Mutations at the interface of an antibody Fv with a barstar family protein

The binder covers a surface of helices and loops on a barstar family protein from Flavobacteriaceae. A loop bearing a tryptophan and two arginines leads into a helix bearing two aspartates, and a second helix contributes a glutamate. All structures and binding effects described here are a prediction model's estimates, presumably reasonable but not measured.

Target sequence: MSDWKPTYTINGNKFSNEKGFYNEIERVFTNDLNWRIGRNLDAFNDVLSGGFGTFDVDEEIIIEWKNFYKSEENLETSFLHTVIEIIEQNKHITFIKS

Starting Fv: VH: EVQLVESGGGLVQPGGSLRLSCAASGFTFSNYAMHWVRQAPGKGLEWVSAINSGGNLTYYADSVKGRFTISRDNSKNTLYLQMNSLRAEDTAVYYCARSGPRFGLGPMDVWGQGTLVTVSS VL: DIQMTQSPSSLSASVGDRVTITCQASQDISFNLNWYQQKPGKAPKLLIYDADSLHTGVPSRFSGSGSGTDFTFTISSLQPEDIATYYCQQDRISPRTFGQGTKVEIK

Predicted complex (target, then binder):
């Protein structure tokens, strides 16, 4: 019996603006399926709400945002705040900044 | 030849109900988010509702929330709008439109020709 | 909700003129701004998405620019077939909202 939770790593070193953020989300969350995502906040919410490839949205996962300080420097504050709110509103996501 | 064809419009009294349909062809319907956008006679465009590609996330303008229900049947390539408690201000041409990609509600790149809903006593 | 305000509400111009329409968002929408054309009696057509990207098949006389809250749509040389109403629309987050439209006429 495993307590394993899939971990998805958003790497703040891989982008410096909003378009780059969406490219990283696309790479991390649709890589096996190679699906395109919209470049908006509803797209991000959609991915987290039922679109981790074939995963059931109720499965527990870890999202780790590495190099978070770089994202704070590079992204608009209101955008970053909204993205974090979307992540944190999902009960099945454990969010880690590093 | 990507096509969207709306149907189900007509004349209805205030307080009445109507169900609109939008038949899709020429593309993989289940890969696209879908929208309803309306336009009152002589007025501008008003976004009404949207539904993601899987049908599990729905969005509504405040003016229709609680009265309208968007849905889709991906096996029939059809989008629906159930309109209840209709009011005179709901009188408009209703367009369906697709947007992609699979996640998120992007630009509305294909639109139907519209179906007229008239709410009048 | 994000309010979108277009200027002007209407304009008249001659064939060959440069036409400029502006759109202002009530809050920062980054690049999430689309432009649509609607000819009388027809459904809208997408012209420009992501503020400045030309949709497939759209003539190069149409262009868009801007980011954040202030956006511009330009027709470099107005043609008779460009008589239409033009709408901006944000797609940063639901509810999607349109500007009130700009009617373009030929003098």
């Amino acid at each position: 019996m495993s307590d394993w939770k899939p971990t998805y790593t958003i790497n703040g070193n891989k982008f410096s603006n909003e378009k780059g953020f969406y490219n990283e989300i696309e790479r991390v969350f649709t890589n096996d399926l190679n699906w395109r995502i919209g470049r908006n906040l509803d797209a991000f919410n959609d991915v987290l709400s039922g679109g981790f490839g074939t995963f059931d949205v109720d499965e527990e996962i870890i999202i780790e945002w590495k190099n978070f300080y770089k994202s704070e420097e590079n992204l608009e504050t209101s955008f970053l705040h909204t993205v974090i709110e979307i992540i944190e509103q999902n009960k099945h996501i454990t969010f880690i900044k590093s | 030849e990507v096509q969207l064809v709306e149907s189900g419009g007509g004349l209805v009294q205030p307080g009445g109900s109507l169900r609109l349909s939008c038949a899709a062809s020429g593309f993989t319907f289940s890969n696209y988010a879908m929208h309803w956008v309306r336009q009152a006679p002589g007025k501008g465009l008003e976004w009404v509702s949207a539904i993601n590609s899987g049908g599990n996330l729905t969005y509504y303008a405040d003016s229709v929330k609680g009265r309208f229900t968007i849905s889709r049947d991906n096996s029939k390539n059809t989008l629906y709008l159930q309109m209840n408690s209709l009011r005179a201000e709901d009188t408009a041409v209703y367009y369906c439109a697709r947007s992609g990609p699979r996640f998120g509600l992007g630009p509305m790149d294909v639109w139907g020709q519209g179906t007229l809903v008239t709410v009048s006593s | 909700d994000i309010q979108m305000t277009q200027s002007p509400s209407s304009l008249s111009a001659s064939v060959g003129d440069r036409v400029t329409i502006t759109c202002q968002a009530s809050q920062d929408i980054s690049f999430n701004l689309n432009w649509y054309q609607q000819k009388p009696g027809k459904a809208p057509k997408l012209l420009i998405y992501d503020a400045d990207s030309l949709h497939t098949g759209v003539p190069s006389r149409f262009s868009g620019s801007g980011s954040g809250t202030d956006f511009t749509f330009t027709i470099s040389s107005l043609q008779p077939e460009d008589i239409a109403t033009y709408y901006c629309q944000q797609d940063r987050i639901s509810p999607r909202t349109f500007g009130q439209g700009t009617k373009v006429e030929i003098k």

Numbering is sequential along each chain, and binder residues are marked heavy or light. Initially, heavy CDR3 follows the target from W35 to D42, heavy CDR2 meets target D46, and light CDR1 and CDR3 engage target E18 and R39 to D42. Each candidate is made from and compared with the reference, the best design so far.

Heavy G106→T replaces a glycine that grazes target N40. In this variant, the predicted interaction with the target is weakened. The threonine rests against target G38, where its added bulk may crowd the loop.

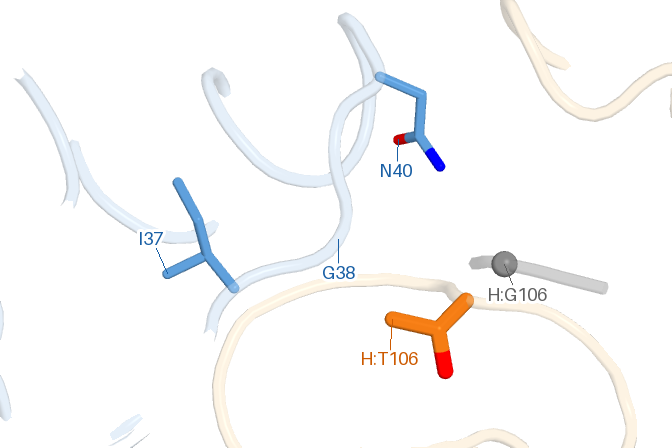
Heavy G106→T beside target I37, G38 and N40, with the old side chain gray, the new one orange and target residues blue. The close-ups each come from a single predicted structure, whose polar contacts are dashed; the text goes by what most predictions agree on, which may be fewer bonds.

Heavy L105→N alters a leucine that lies against target D42 and hydrogen bonds through its backbone to target N40. Versus the reference, this candidate is predicted to bind far worse. No reliable pose emerges, so the idea that this site prefers a nonpolar side chain is only an inference.

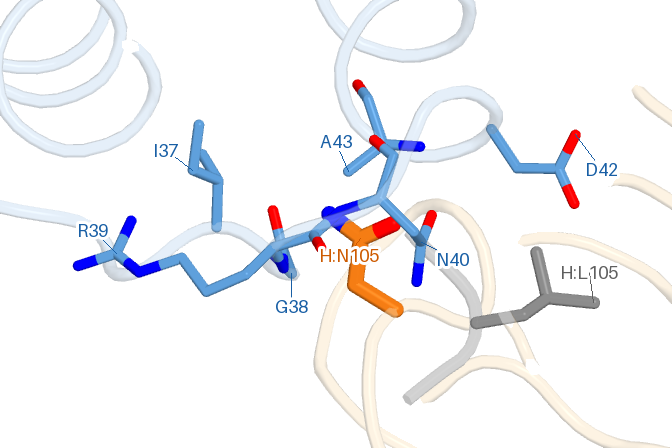
Heavy L105→N, laid onto the earlier design's pose, with target I37 to N40, D42 and A43.

Heavy R102→A shortens an arginine that contacts target W35. Predicted binding improves, and the candidate becomes the reference. Alanine keeps the tryptophan contact, while heavy F103 gains one with target L33. Removing a positive charge near target R36 may help the loops settle together.

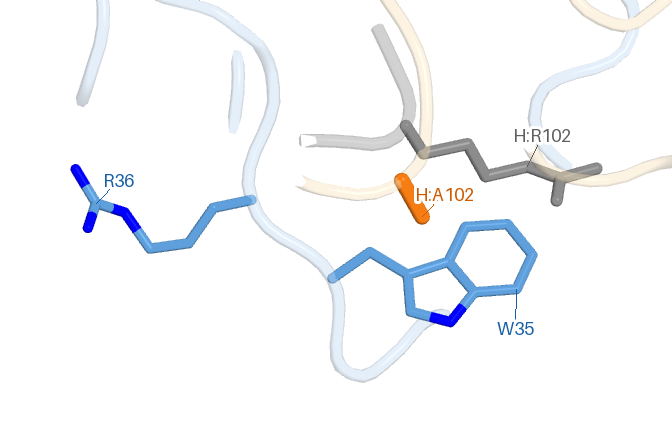
Heavy R102→A with target W35 and R36.

Light S94→F replaces a serine whose backbone and hydroxyl both hydrogen bond to target D42. Predicted affinity goes down. The ring touches the aspartate but makes neither bond, and heavy Y59, F103 and G104 also lose contacts. A bulky nonpolar group is probably a poor partner for this carboxylate.

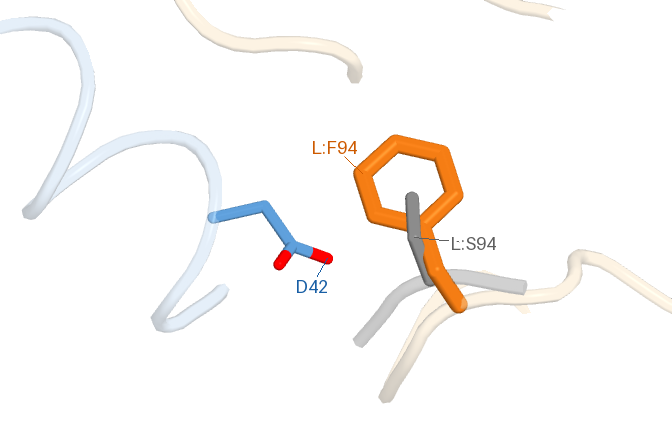
Light S94→F with target D42.

Heavy N56→K/light N32→E changes two asparagines: the first brushes target S49 and V57, and the second hydrogen bonds to the backbone of target R39. With both in place, the binder is predicted to fall far short of the reference. Its pose is uncertain. Glutamate cannot donate a hydrogen bond as an amide does, but either mutation could be responsible.

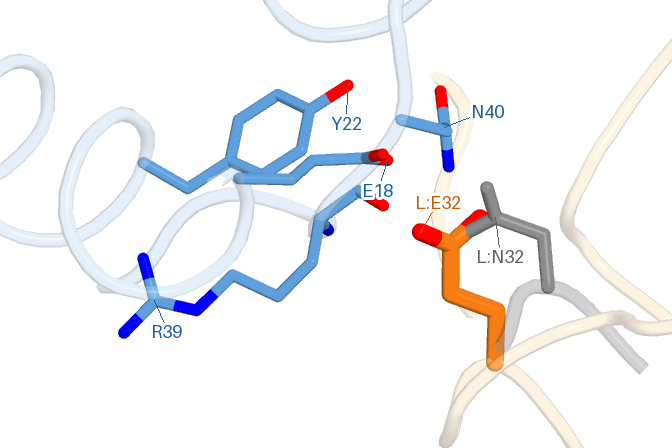
Light N32→E with target E18, Y22, R39 and N40.

Heavy F103→I/L105→F alters a phenylalanine lying among target L33, W35, I37 and F52, and the leucine at target N40 and D42. The modelled interaction is strengthened, and both mutations carry forward. Heavy I103 pairs its backbone with those of target R36 and G38, heavy F105 extends its contact to target A43 and D46, and heavy Y59 gains a hydrogen bond to target N45. These gains plausibly outweigh contacts lost at heavy A102 and light D91, although neither mutation can be credited alone.

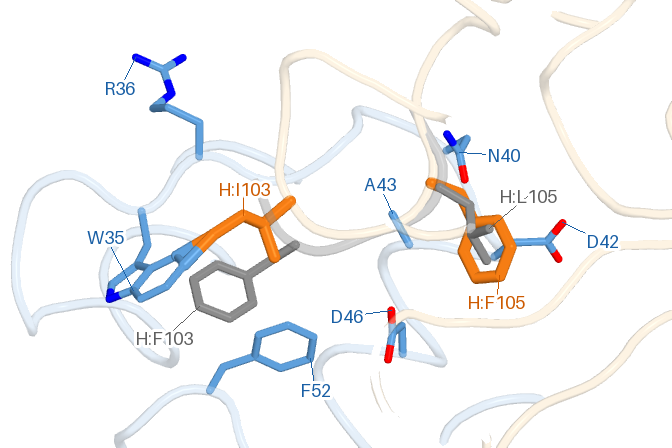
Heavy F103→I/L105→F with target W35, R36, N40, D42, A43, D46 and F52.

Heavy G106→T is applied to this new reference, where the glycine still only skims target N40. The candidate is expected to bind about equally well and is not kept. The threonine makes marginal contact with target G38 and N40, while heavy A102 leaves target I37 and heavy I103 loses its bond to target G38, apparently at little net cost.

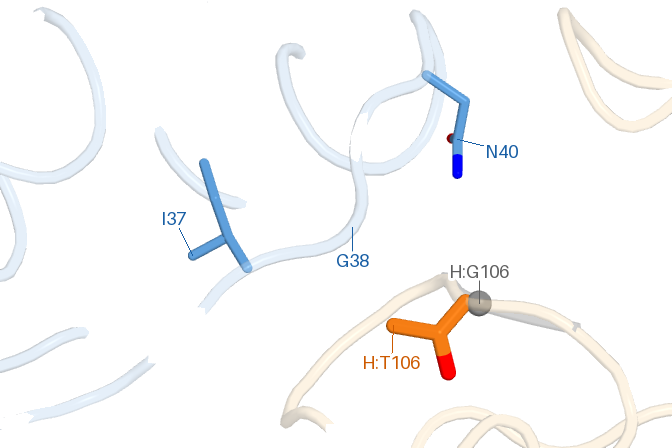
Heavy G106→T with target I37, G38 and N40.

Light N32→Q/I93→S lengthens the amide bonded to the target R39 backbone and removes an isoleucine resting on target L41. Predicted binding deteriorates. Glutamine keeps the bond, but serine finds no stable contact, and light R92 loses its backbone bond to target L41. Heavy N56 and Y59 also lose hydrogen bonds, though light D91 gains one. Uncovering the target leucine is a plausible cause, but the pair does not isolate it.

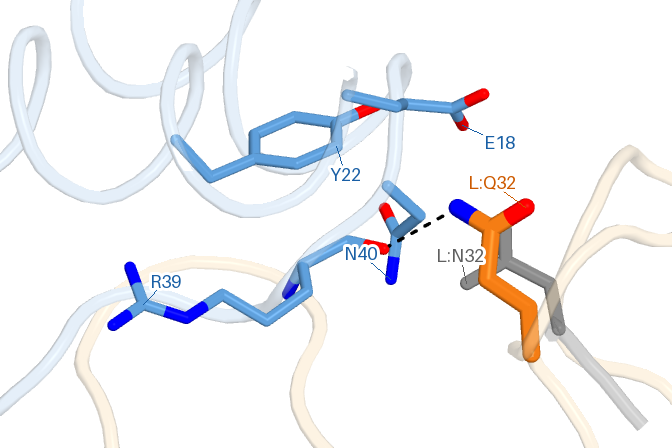
Light N32→Q with target E18, Y22, R39 and N40.

Heavy P107→Y/light F31→D replaces a proline with no lasting target contact and a phenylalanine set against target K19, Y22 and R39. Predicted affinity rises, making this the reference. The tyrosine also lacks a stable contact and the aspartate only grazes target K19, but heavy P101 now meets target W35, and heavy I103 reaches target L33 and R36. Attraction to the lysine or a shift in heavy CDR3 could contribute; the contacts do not settle which.

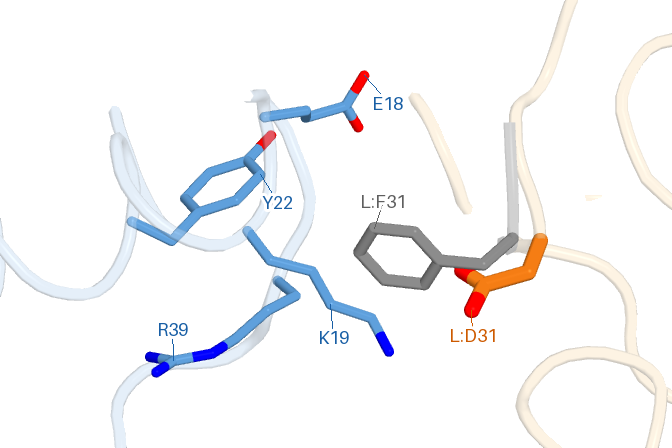
Light F31→D with target E18, K19, Y22 and R39.

Light S94→K puts a positive charge in place of the serine hydrogen bonded to target D42. With lysine there, the binder is predicted to underperform the reference by a wide margin. A salt bridge replaces the serine's bonds, and heavy Y32 and N56 lose their contacts. Together with the phenylalanine result, this suggests that small size and hydrogen bond geometry matter more here than opposite charge.

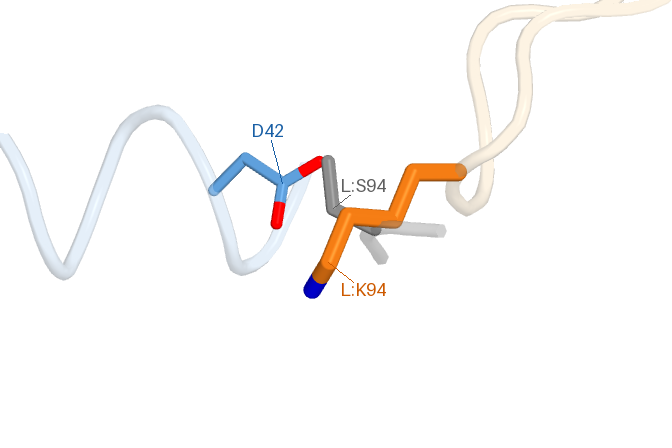
Light S94→K with target D42.

Heavy Y32→A removes a ring that leans on target W35. In this variant, the computed interaction is weakened. Alanine makes no stable contact, heavy P101 parts from the tryptophan, and heavy I103 parts from target L33. The tyrosine probably both covers the tryptophan and supports the neighboring loop.

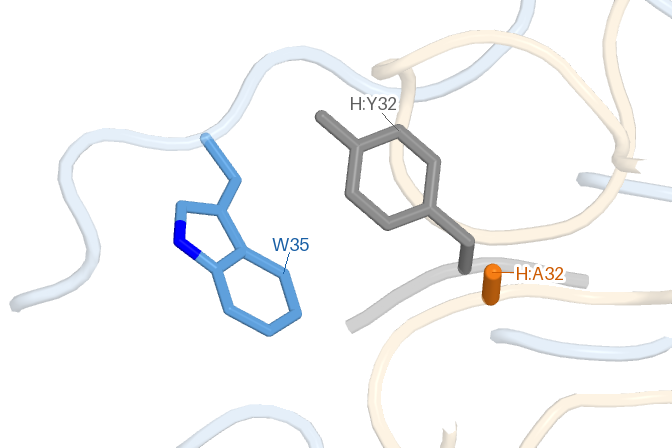
Heavy Y32→A with target W35.

Heavy N31→T changes another residue in contact with target W35. It is predicted to bind about as well as the reference, which stays unchanged. Threonine scarcely reaches the tryptophan, suggesting that this contact contributes little.

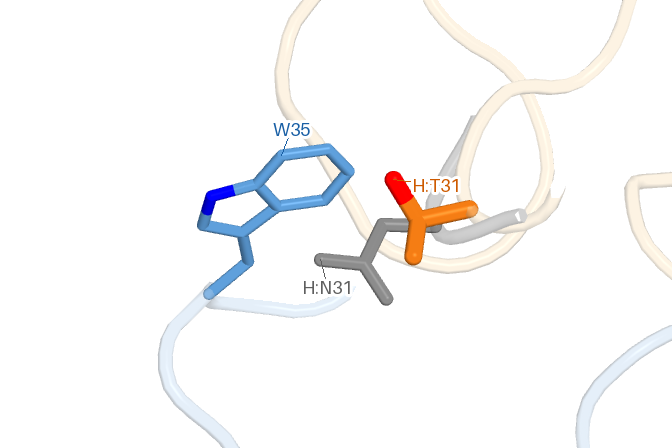
Heavy N31→T with target W35.

Heavy P101→F/light R92→L replaces a proline on target W35 and an arginine that forms a salt bridge with target E18 and a backbone bond with target L41. Modelled binding deteriorates sharply. Leucine keeps the backbone bond and touches target L41, but the salt bridge is gone. Phenylalanine sits on target G38 instead of W35, which heavy Y32 also leaves. Either the missing charge pair or the disturbed packing could explain the drop.

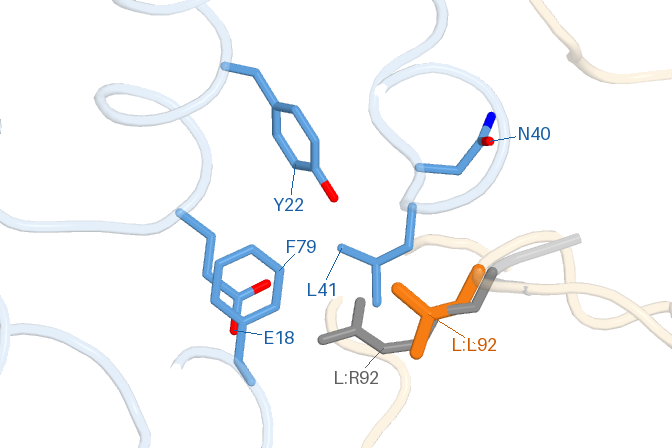
Light R92→L with target E18, Y22, N40, L41 and F79.

Heavy I103→F/F105→I swaps the isoleucine nestled among target L33, W35, R36, I37 and F52 with the phenylalanine covering target D42 and D46. Predicted affinity falls steeply. Heavy F103 retains only target W35 and F52 and loses the backbone pairing, while heavy I105 no longer reaches target D46. Composition is unchanged, so the placement of each shape appears to matter more than overall hydrophobicity.

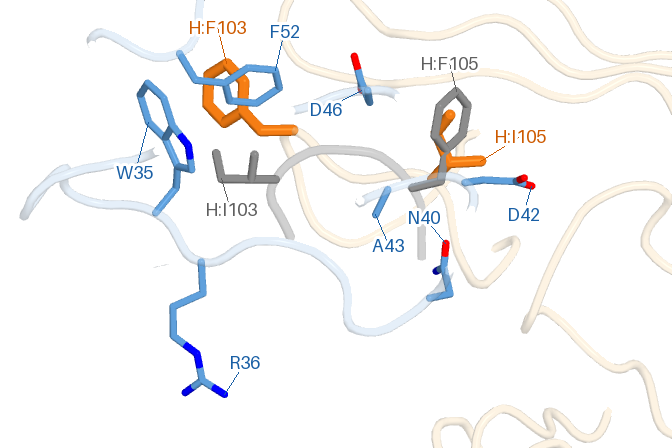
Heavy I103→F/F105→I with target W35, R36, N40, D42, A43, D46 and F52.

Heavy G106→T is now made alongside heavy Y107 and light D31, with the glycine again at the fringe of target N40. With it in place, the binder is predicted to outperform the reference, and the mutation is kept. Threonine hardly touches target N40 either, and heavy I103 loses its packing against target R36, so the contacts do not explain the gain. The mutation's effect evidently depends on the rest of the sequence.

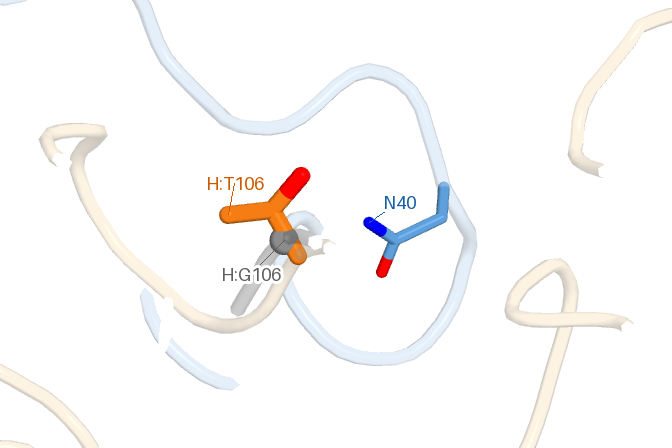
Heavy G106→T with target N40.

Heavy P101→Y/F105→T changes the proline on target W35 and the ring over target D42 and D46. In this variant, the predicted interaction is weakened. Tyrosine hydrogen bonds to target W35 and threonine to target D46, but the ring's packing disappears, and heavy N52 and L57 lose their hold on target D46. The new polar contacts, including those from heavy Y59, may not repay these losses, and the two mutations cannot be separated.

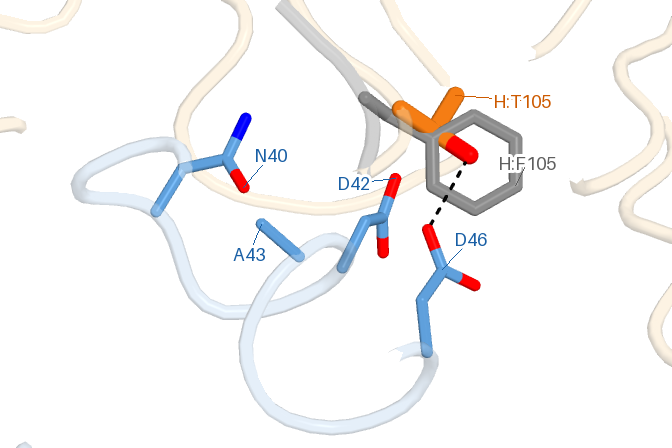
Heavy F105→T with target N40, D42, A43 and D46.

The best design overall carries heavy R102→A/F103→I/L105→F/G106→T/P107→Y and light F31→D. It is predicted to bind far better than the start, with a confidently modelled interface.

Final Fv: VH: EVQLVESGGGLVQPGGSLRLSCAASGFTFSNYAMHWVRQAPGKGLEWVSAINSGGNLTYYADSVKGRFTISRDNSKNTLYLQMNSLRAEDTAVYYCARSGPAIGFTYMDVWGQGTLVTVSS VL: DIQMTQSPSSLSASVGDRVTITCQASQDISDNLNWYQQKPGKAPKLLIYDADSLHTGVPSRFSGSGSGTDFTFTISSLQPEDIATYYCQQDRISPRTFGQGTKVEIK

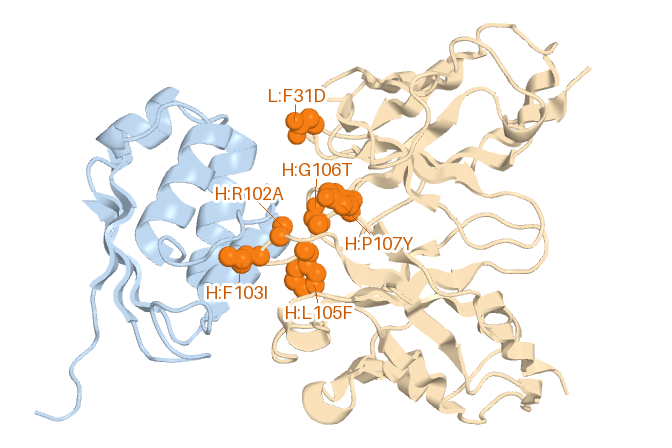
The final complex, with the target pale blue, the binder pale orange and side chains that differ from the start as orange spheres.

On the target's W35 loop, the predictions favor an aromatic heavy Y32, a compact heavy P101, a small heavy A102 and a branched heavy I103 whose backbone pairs with the target's. On the acidic helix, they favor a broad ring at heavy F105, hydrogen bonds from heavy N52, N56 and Y59, and a small hydroxyl at light S94 beside the salt bridge from light R96 to target D42. The preferred designs also keep the light N32 amide at target R39, the light R92 charge at target E18 and nonpolar light I93 on target L41. Several of these preferences rest on paired mutations.

The predictions disfavor large side chains at light 94, small polar ones at heavy 105, loss of the heavy Y32 ring, and exchange of the shapes at heavy 103 and 105. A new salt bridge or hydrogen bond does not ensure better predicted binding, and a peripheral mutation such as heavy G106→T is worth retesting once its surroundings change.